# A minibinder against adenylate kinase

The target was adenylate kinase from Acidobacteriota, an enzyme that transfers phosphate between adenine nucleotides.

Target sequence: MDKIIVLIGAPGAGKGTQARLLTERRGILQISTGDMFRAMRSGDTPLAREVQAVMASGALVSDDLTFKVVQERTSQPDAAGTYILDGYPRTLVQAEQLEELAEDQEKEIVAIEVDVPREDLLKRLTGRRTCPVCGEIYNIYSKPPKVDGRCDLHPDAELDHRKDDQESTVAARLATYDELTAPLLDYYRKTDRLKAVDGTGDPETIYSRIEKAIG

Starting binder: DEIEELVEILAKFLLNNYENITPAKLLEVMPLFDIDDDEDFFELLDIVEEVKEEHHHHHHHHHHHHHHHHDEFYEKLARGLRRLYERIFNQ

Structure prediction before any mutation:
Amino acid sequence: MDKIIVLIGAPGAGKGTQARLLTERRGILQISTGDMFRAMRSGDTPLAREVQAVMASGALVSDDLTFKVVQERTSQPDAAGTYILDGYPRTLVQAEQLEELAEDQEKEIVAIEVDVPREDLLKRLTGRRTCPVCGEIYNIYSKPPKVDGRCDLHPDAELDHRKDDQESTVAARLATYDELTAPLLDYYRKTDRLKAVDGTGDPETIYSRIEKAIG
Amino acid sequence: DEIEELVEILAKFLLNNYENITPAKLLEVMPLFDIDDDEDFFELLDIVEEVKEEHHHHHHHHHHHHHHHHDEFYEKLARGLRRLYERIFNQ
């Protein structure tokens, strides 16, 4: 049975890397809500015009309008088989609407949680350093520069430690993410759609676990 | 340009809805405004909370002088949003 794959993971869990690997190796289409809505803003279909009108008015976008956008994109020929949704669902309401979509498409929803211990997430996020010249991203724990505090390509450049990557900021943001995501995870656990995958280790190991969980 | 268009649209949305907008609702709608990364979502949340706090402060101190506080809120909001979009498109 074809599947709708939902990747769930906190910031720093690596779900984007895993979605890319699934696309590259299995040809599984990744459908991003961001890309869908960018297309709506520039599109010329009746639905695109409706989205544009709502945005231009400053009105609150309805759950039904968002769902219509997802329906239209996932009804395209390239989404006829198994696909990955990125950025949707993010809430319980959207998860309930996805059930209707999956039933209509005769597909099984598989929610994959990439589960990374909080301490590892903190290291991944707080350890980031960025070269202000070239934008190269280092991590003091997993991808350190050759010389502490300096870009490998621009040795005179002192690496930036962004304010958003400070431990207290990262910890607060992870807590907010957990609170916002908890109802979604509870929903998929109770509906027996949730498969938790150990998100530690290298990307290849994590990929193998995800592929096995998809079935 | 594209940034100024997005700033205008999102600022209008936020000003119309800031009393009732929650982090959960922002999470649902943020892709409409080209904000589809968790880091950018959290920066948007910071901007919204600053607007809410400043409006709540103005409401207590300026409820008899309502003419100019919308202009002040818009300009602060637009500056925050412009900084956000400049980072998004320059990543």

The site included two largely nonpolar target patches, one formed by F37, M55, L60 and V61, the other around Y177 and L180 beside R90. The target's K15, R38, R41, R128, R162 and R173 added positive charge. All structures and binding effects here were computed estimates and would need confirming by experiment.

Each step mutated the current lead, initially the starting binder. Residues belong to the binder unless assigned to the target.

## Step 1: L6F, L32A, D36Q, E43K

This variant was predicted to bind about as readily as the starting design, which stayed the lead. Loop residue 36 traded a salt bridge with target R38 for a hydrogen bond to target S32. K43 paired with target D164 but sat near the like charge of target R162, and A32 lost target M55. Gains and losses may have cancelled.

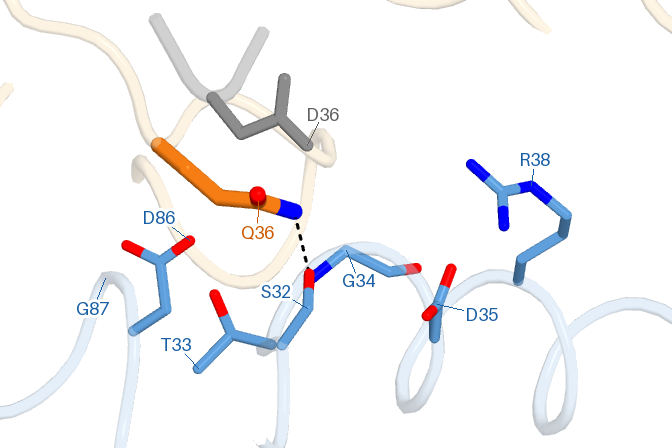
D36Q near target S32, G34, R38 and G87, with the old side chain gray, the new one orange and target residues blue. Here and below, any dashes link polar atoms that lie close in one sampled model; the discussion ignores those that don't recur across predictions.

## Step 2: F42N

Swapped into the current lead, F42N impaired predicted binding. On helix 3, F42 had rested against target R173, T176 and Y177. The variant could not be placed reliably, so a need for that packing in this design was only an inference.

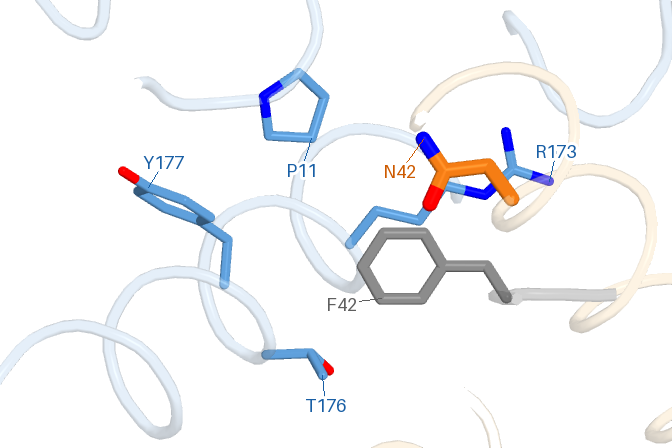
F42N beside target R173, T176 and Y177.

## Step 3: I21P, L27Q, E28M, D36Q

These mutations were a computed regression from the current lead. No dependable pose emerged. Making L27 polar may have weakened its packing against target R90 and L180, but the charge pairing D36 with target R38 was also removed.

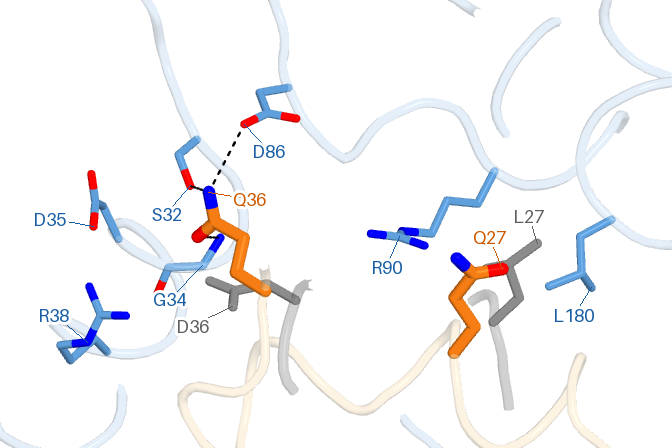
D36Q and L27Q with target G34, R38, R90 and L180.

## Step 4: A24M, V29L, P31Q, R87Q

The combination was modelled as strongly destabilizing for binding. P31 had fitted against target T33 and F37, while A24 and V29 only grazed the surface. Larger side chains may have crowded helix 2, though there was no trustworthy pose to check.

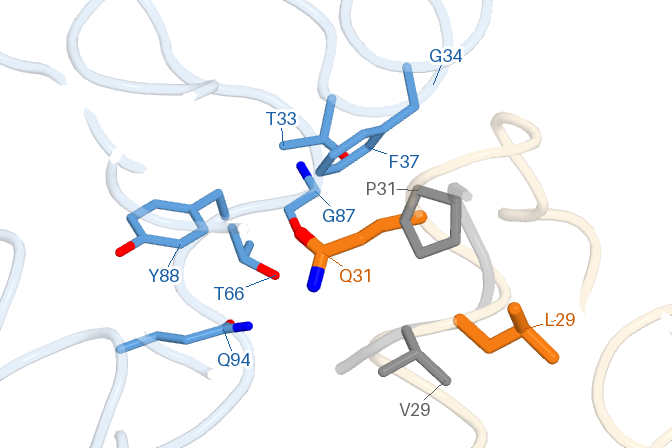
P31Q and V29L laid onto the earlier design's pose, near target T33, G34 and F37.

## Step 5: L27W

L27W gave a large predicted gain and became the current lead. Leucine on helix 2 had touched target R90 and L180. Tryptophan kept both, reached target Y177 and T181, and hydrogen-bonded through its backbone to target R90. The broad indole ring probably filled this patch more completely, outweighing a few contacts lost elsewhere.

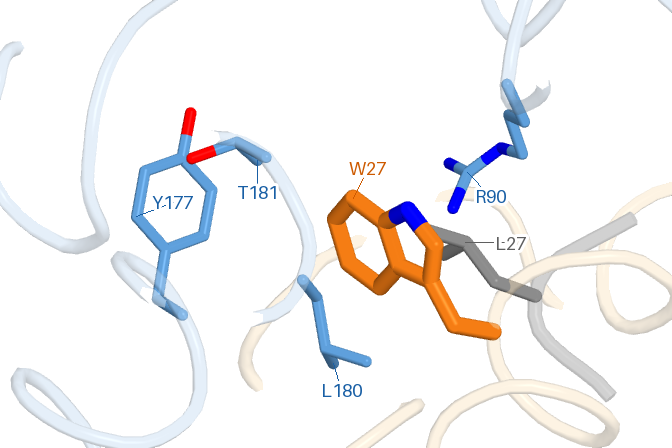
L27W among target R90, Y177, L180 and T181.

## Step 6: L32A

The L32A variant was expected to associate about as readily as the current lead and was not kept. Alanine still met target F37 and V61 and added a backbone hydrogen bond to target R41, suggesting that leucine's extra bulk was dispensable.

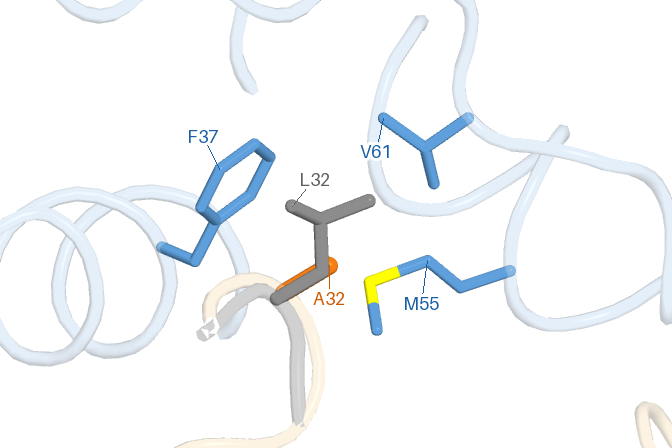
L32A facing target F37, M55 and V61.

## Step 7: I9N, F13L, V29Q, L32A

Together, these mutations boosted predicted binding and were carried forward with W27 as the current lead. V29 had only brushed target L60, whereas Q29 lay against target L60 and V61 and hydrogen-bonded to the latter's backbone. N9 and A32 met target M55, and L13 retained target L60. Glutamine's reach and amide group offered a plausible explanation, but its contribution was not isolated.

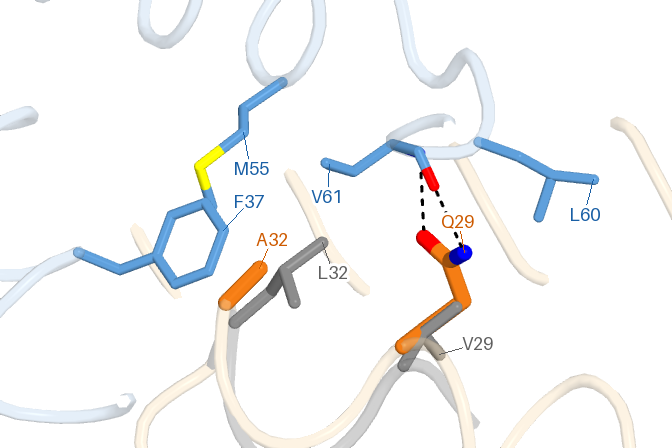
L32A and V29Q with target F37, M55, L60 and V61.

## Step 8: E28Q

E28Q made no clear computed difference, and the lead stood. Glutamine replaced a like-charge approach to target D63 with a hydrogen bond. That looked favorable, but losses elsewhere, including the bond from A32's backbone to target R41, may have offset it.

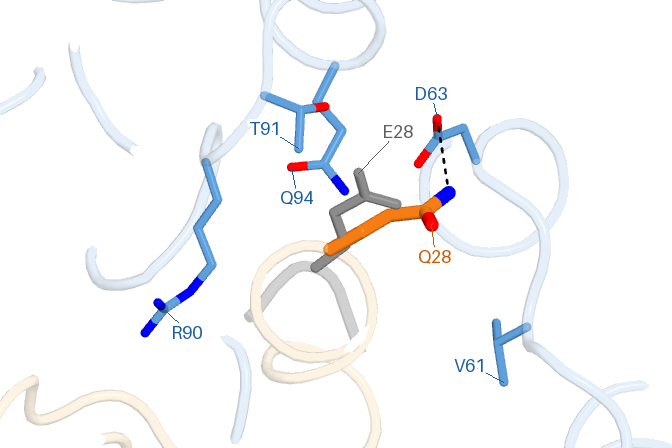
E28Q near target D63, T91 and Q94.

## Step 9: K76L

K76L was modelled as neutral for binding and was not adopted. Neither lysine nor leucine at this helix 4 position made lasting contact with the target.

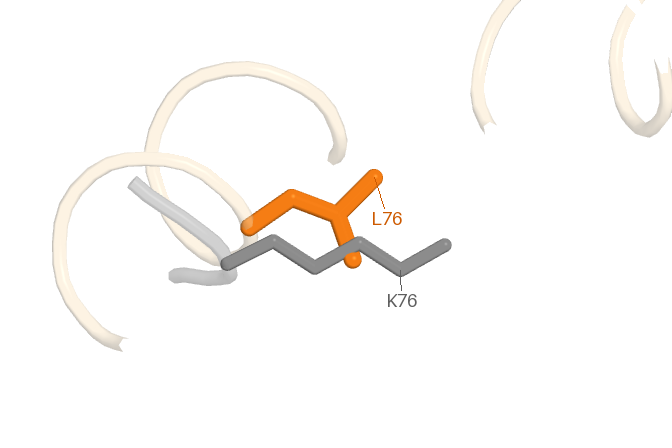
K76L, with no target residue close enough to draw.

## Step 10: R79E

The predicted verdict on R79E was neutral, leaving the lead unchanged. This helix 4 position stayed off the interface, probably explaining why reversing its charge mattered little.

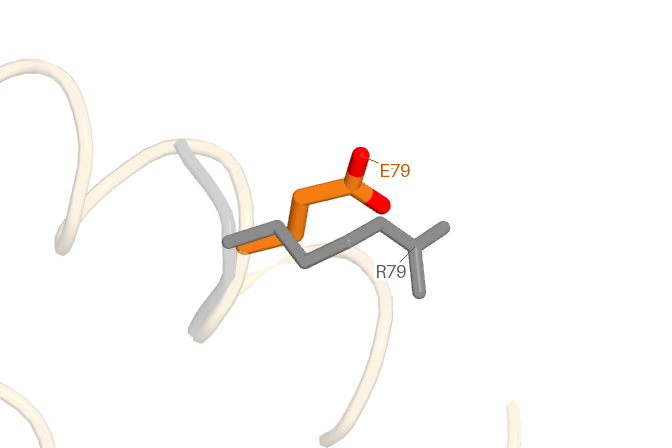
R79E, with no target residue within drawing range.

## Step 11: N9E, L13F, W27L, F42E

This variant was predicted to bind far less readily than the current lead. It adopted a different pose, in which E9 left target M55, L27 lacked tryptophan's packing against target R90, L180 and T181, and E42 no longer rested on target R173 and T176. The result was consistent with step 5, although W27L could not be blamed alone.

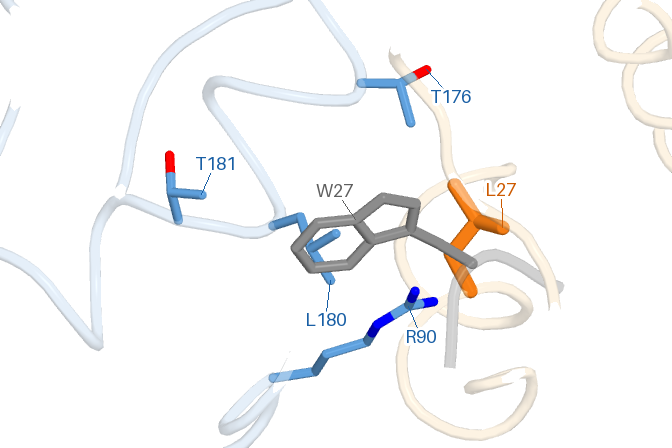
W27L beside target R90, L180 and T181.

## Step 12: F42Y

Introduced into the current lead, F42Y left modelled binding essentially unaltered and was set aside. Tyrosine kept the ring's contacts, reached target P11 and hydrogen-bonded to the backbone of target R173. Meanwhile N16 lost its bond to target S57, perhaps balancing the additions.

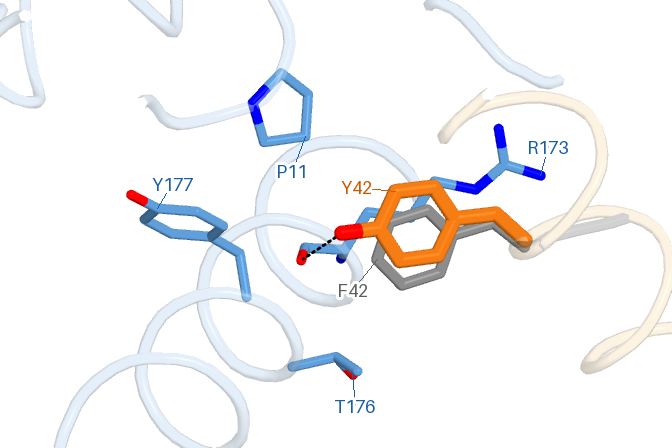
F42Y with target P11, R173 and T176.

## Step 13: L6F, N16V, A32G, E43R

This set was a predicted setback from the current lead. F6 lost target R41, valine could not reproduce N16's hydrogen bonds to the target backbone at S57 and G58, and G32 scarcely reached target F37 and M55. R43 paired with target D164 but approached the positive target R162. Any of these could have contributed.

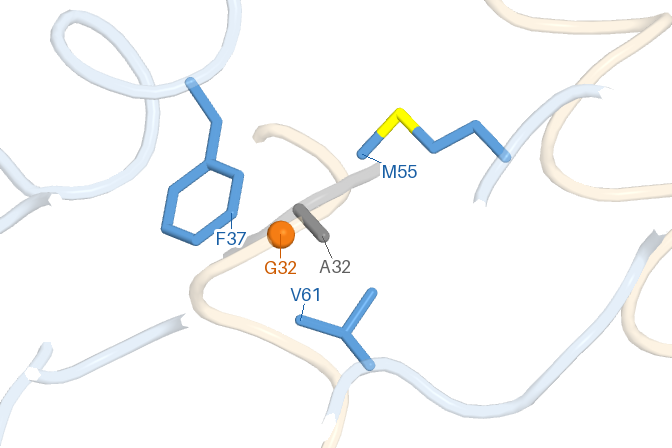
A32G opposite target F37, M55 and V61.

## Step 14: L13Y

L13Y was computed to destabilize binding. Tyrosine on helix 1 kept leucine's contact with target L60 and added target G58, so the contacts did not explain the loss.

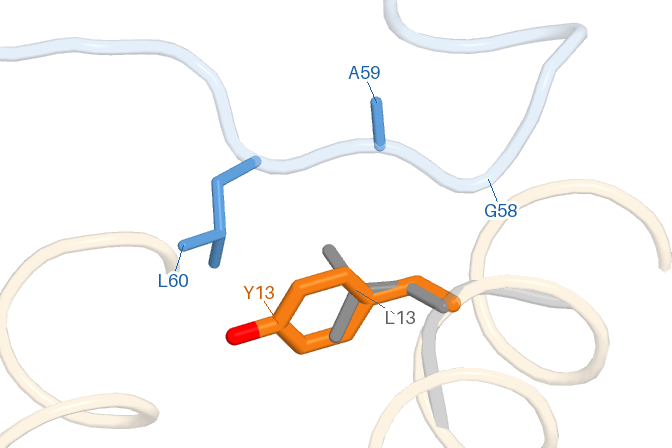
L13Y alongside target G58, A59 and L60.

## Step 15: F42N

On this lead, F42N came out neutral in the prediction and was not retained. Asparagine still touched target R173 but lost target T176. The same mutation had hurt in step 2, so the substitutions adopted since may have made the ring less necessary.

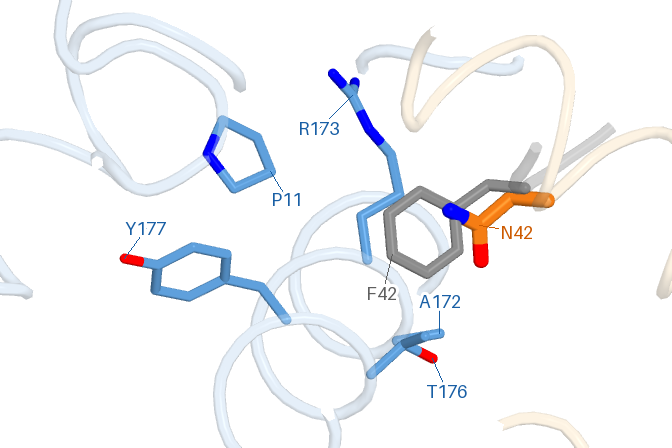
F42N near target P11, R173 and T176.

## Step 16: E2D, N9Y, Q29F, F42W

This variant was expected to associate far less readily than the current lead. The aromatics made contacts, with Y9 reaching target G58 and A59, and W42 target P11 and Y177. However, the shorter D2 lost the salt bridge to target R41, F29 lost the hydrogen bond to target V61, and N16 lost its bonds to target S57 and G58. Added bulk apparently did not compensate for these polar links.

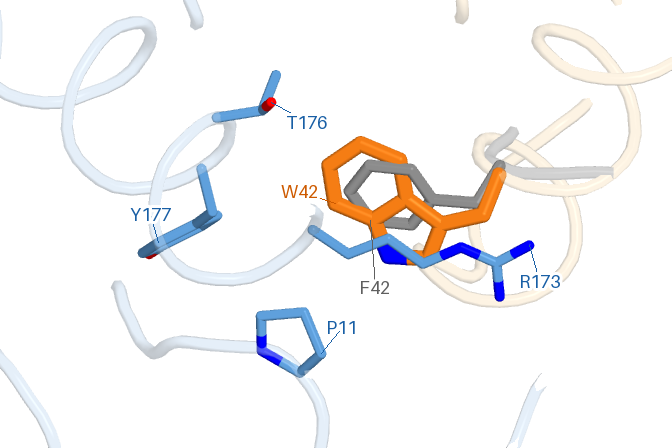
F42W among target P11, R173, T176 and Y177.

## Step 17: F41H

Placed in the current lead, F41H sharply impaired predicted binding. Phenylalanine on helix 3 had leaned on target L180, while histidine held no stable target contact. The pose shifted, and A32 lost target R41 and M55. A nonpolar ring here probably helped seat the binder in a way the smaller, more polar histidine could not.

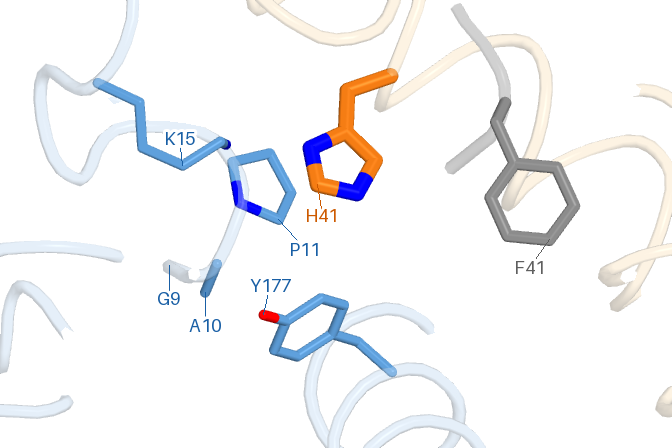
F41H, with the old binder laid onto the new pose, near target P11, K15 and Y177.

## The final design and what the target favored

The best design came from step 7 and carried I9N, F13L, L27W, V29Q and L32A. It was predicted to bind far better than the start, with a confidently modelled interface.

Final binder: DEIEELVENLAKLLLNNYENITPAKLWEQMPAFDIDDDEDFFELLDIVEEVKEEHHHHHHHHHHHHHHHHDEFYEKLARGLRRLYERIFNQ

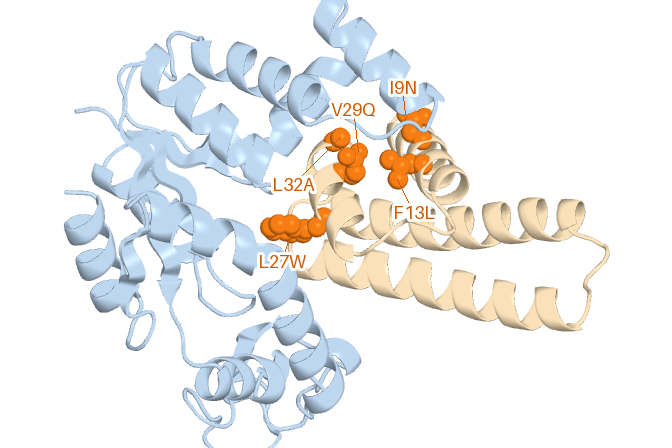
The final complex, with the target pale blue, the binder pale orange and side chains that differ from the start as orange spheres.

The predictions most clearly favored large hydrophobic rings against target L180: tryptophan at binder position 27 and phenylalanine at 41. At the other nonpolar patch they favored N9, L13, Q29 and A32 as a group, with the amides of Q29 and N16 bonding to the target backbone. Acidic E2, D34, D38, E39 and D46 complemented the target's positive charges, although none was tested alone.

Position 32 tolerated leucine or alanine, and in the final design 42 tolerated tyrosine or asparagine. Changes at 28, 76 and 79 brought no benefit. The predictions argued against histidine at 41 and tyrosine at 13 and, less directly, against combinations that shrank residue 27, replaced P31 while enlarging nearby residues, or gave up the hydrogen bonds at 16 and 29.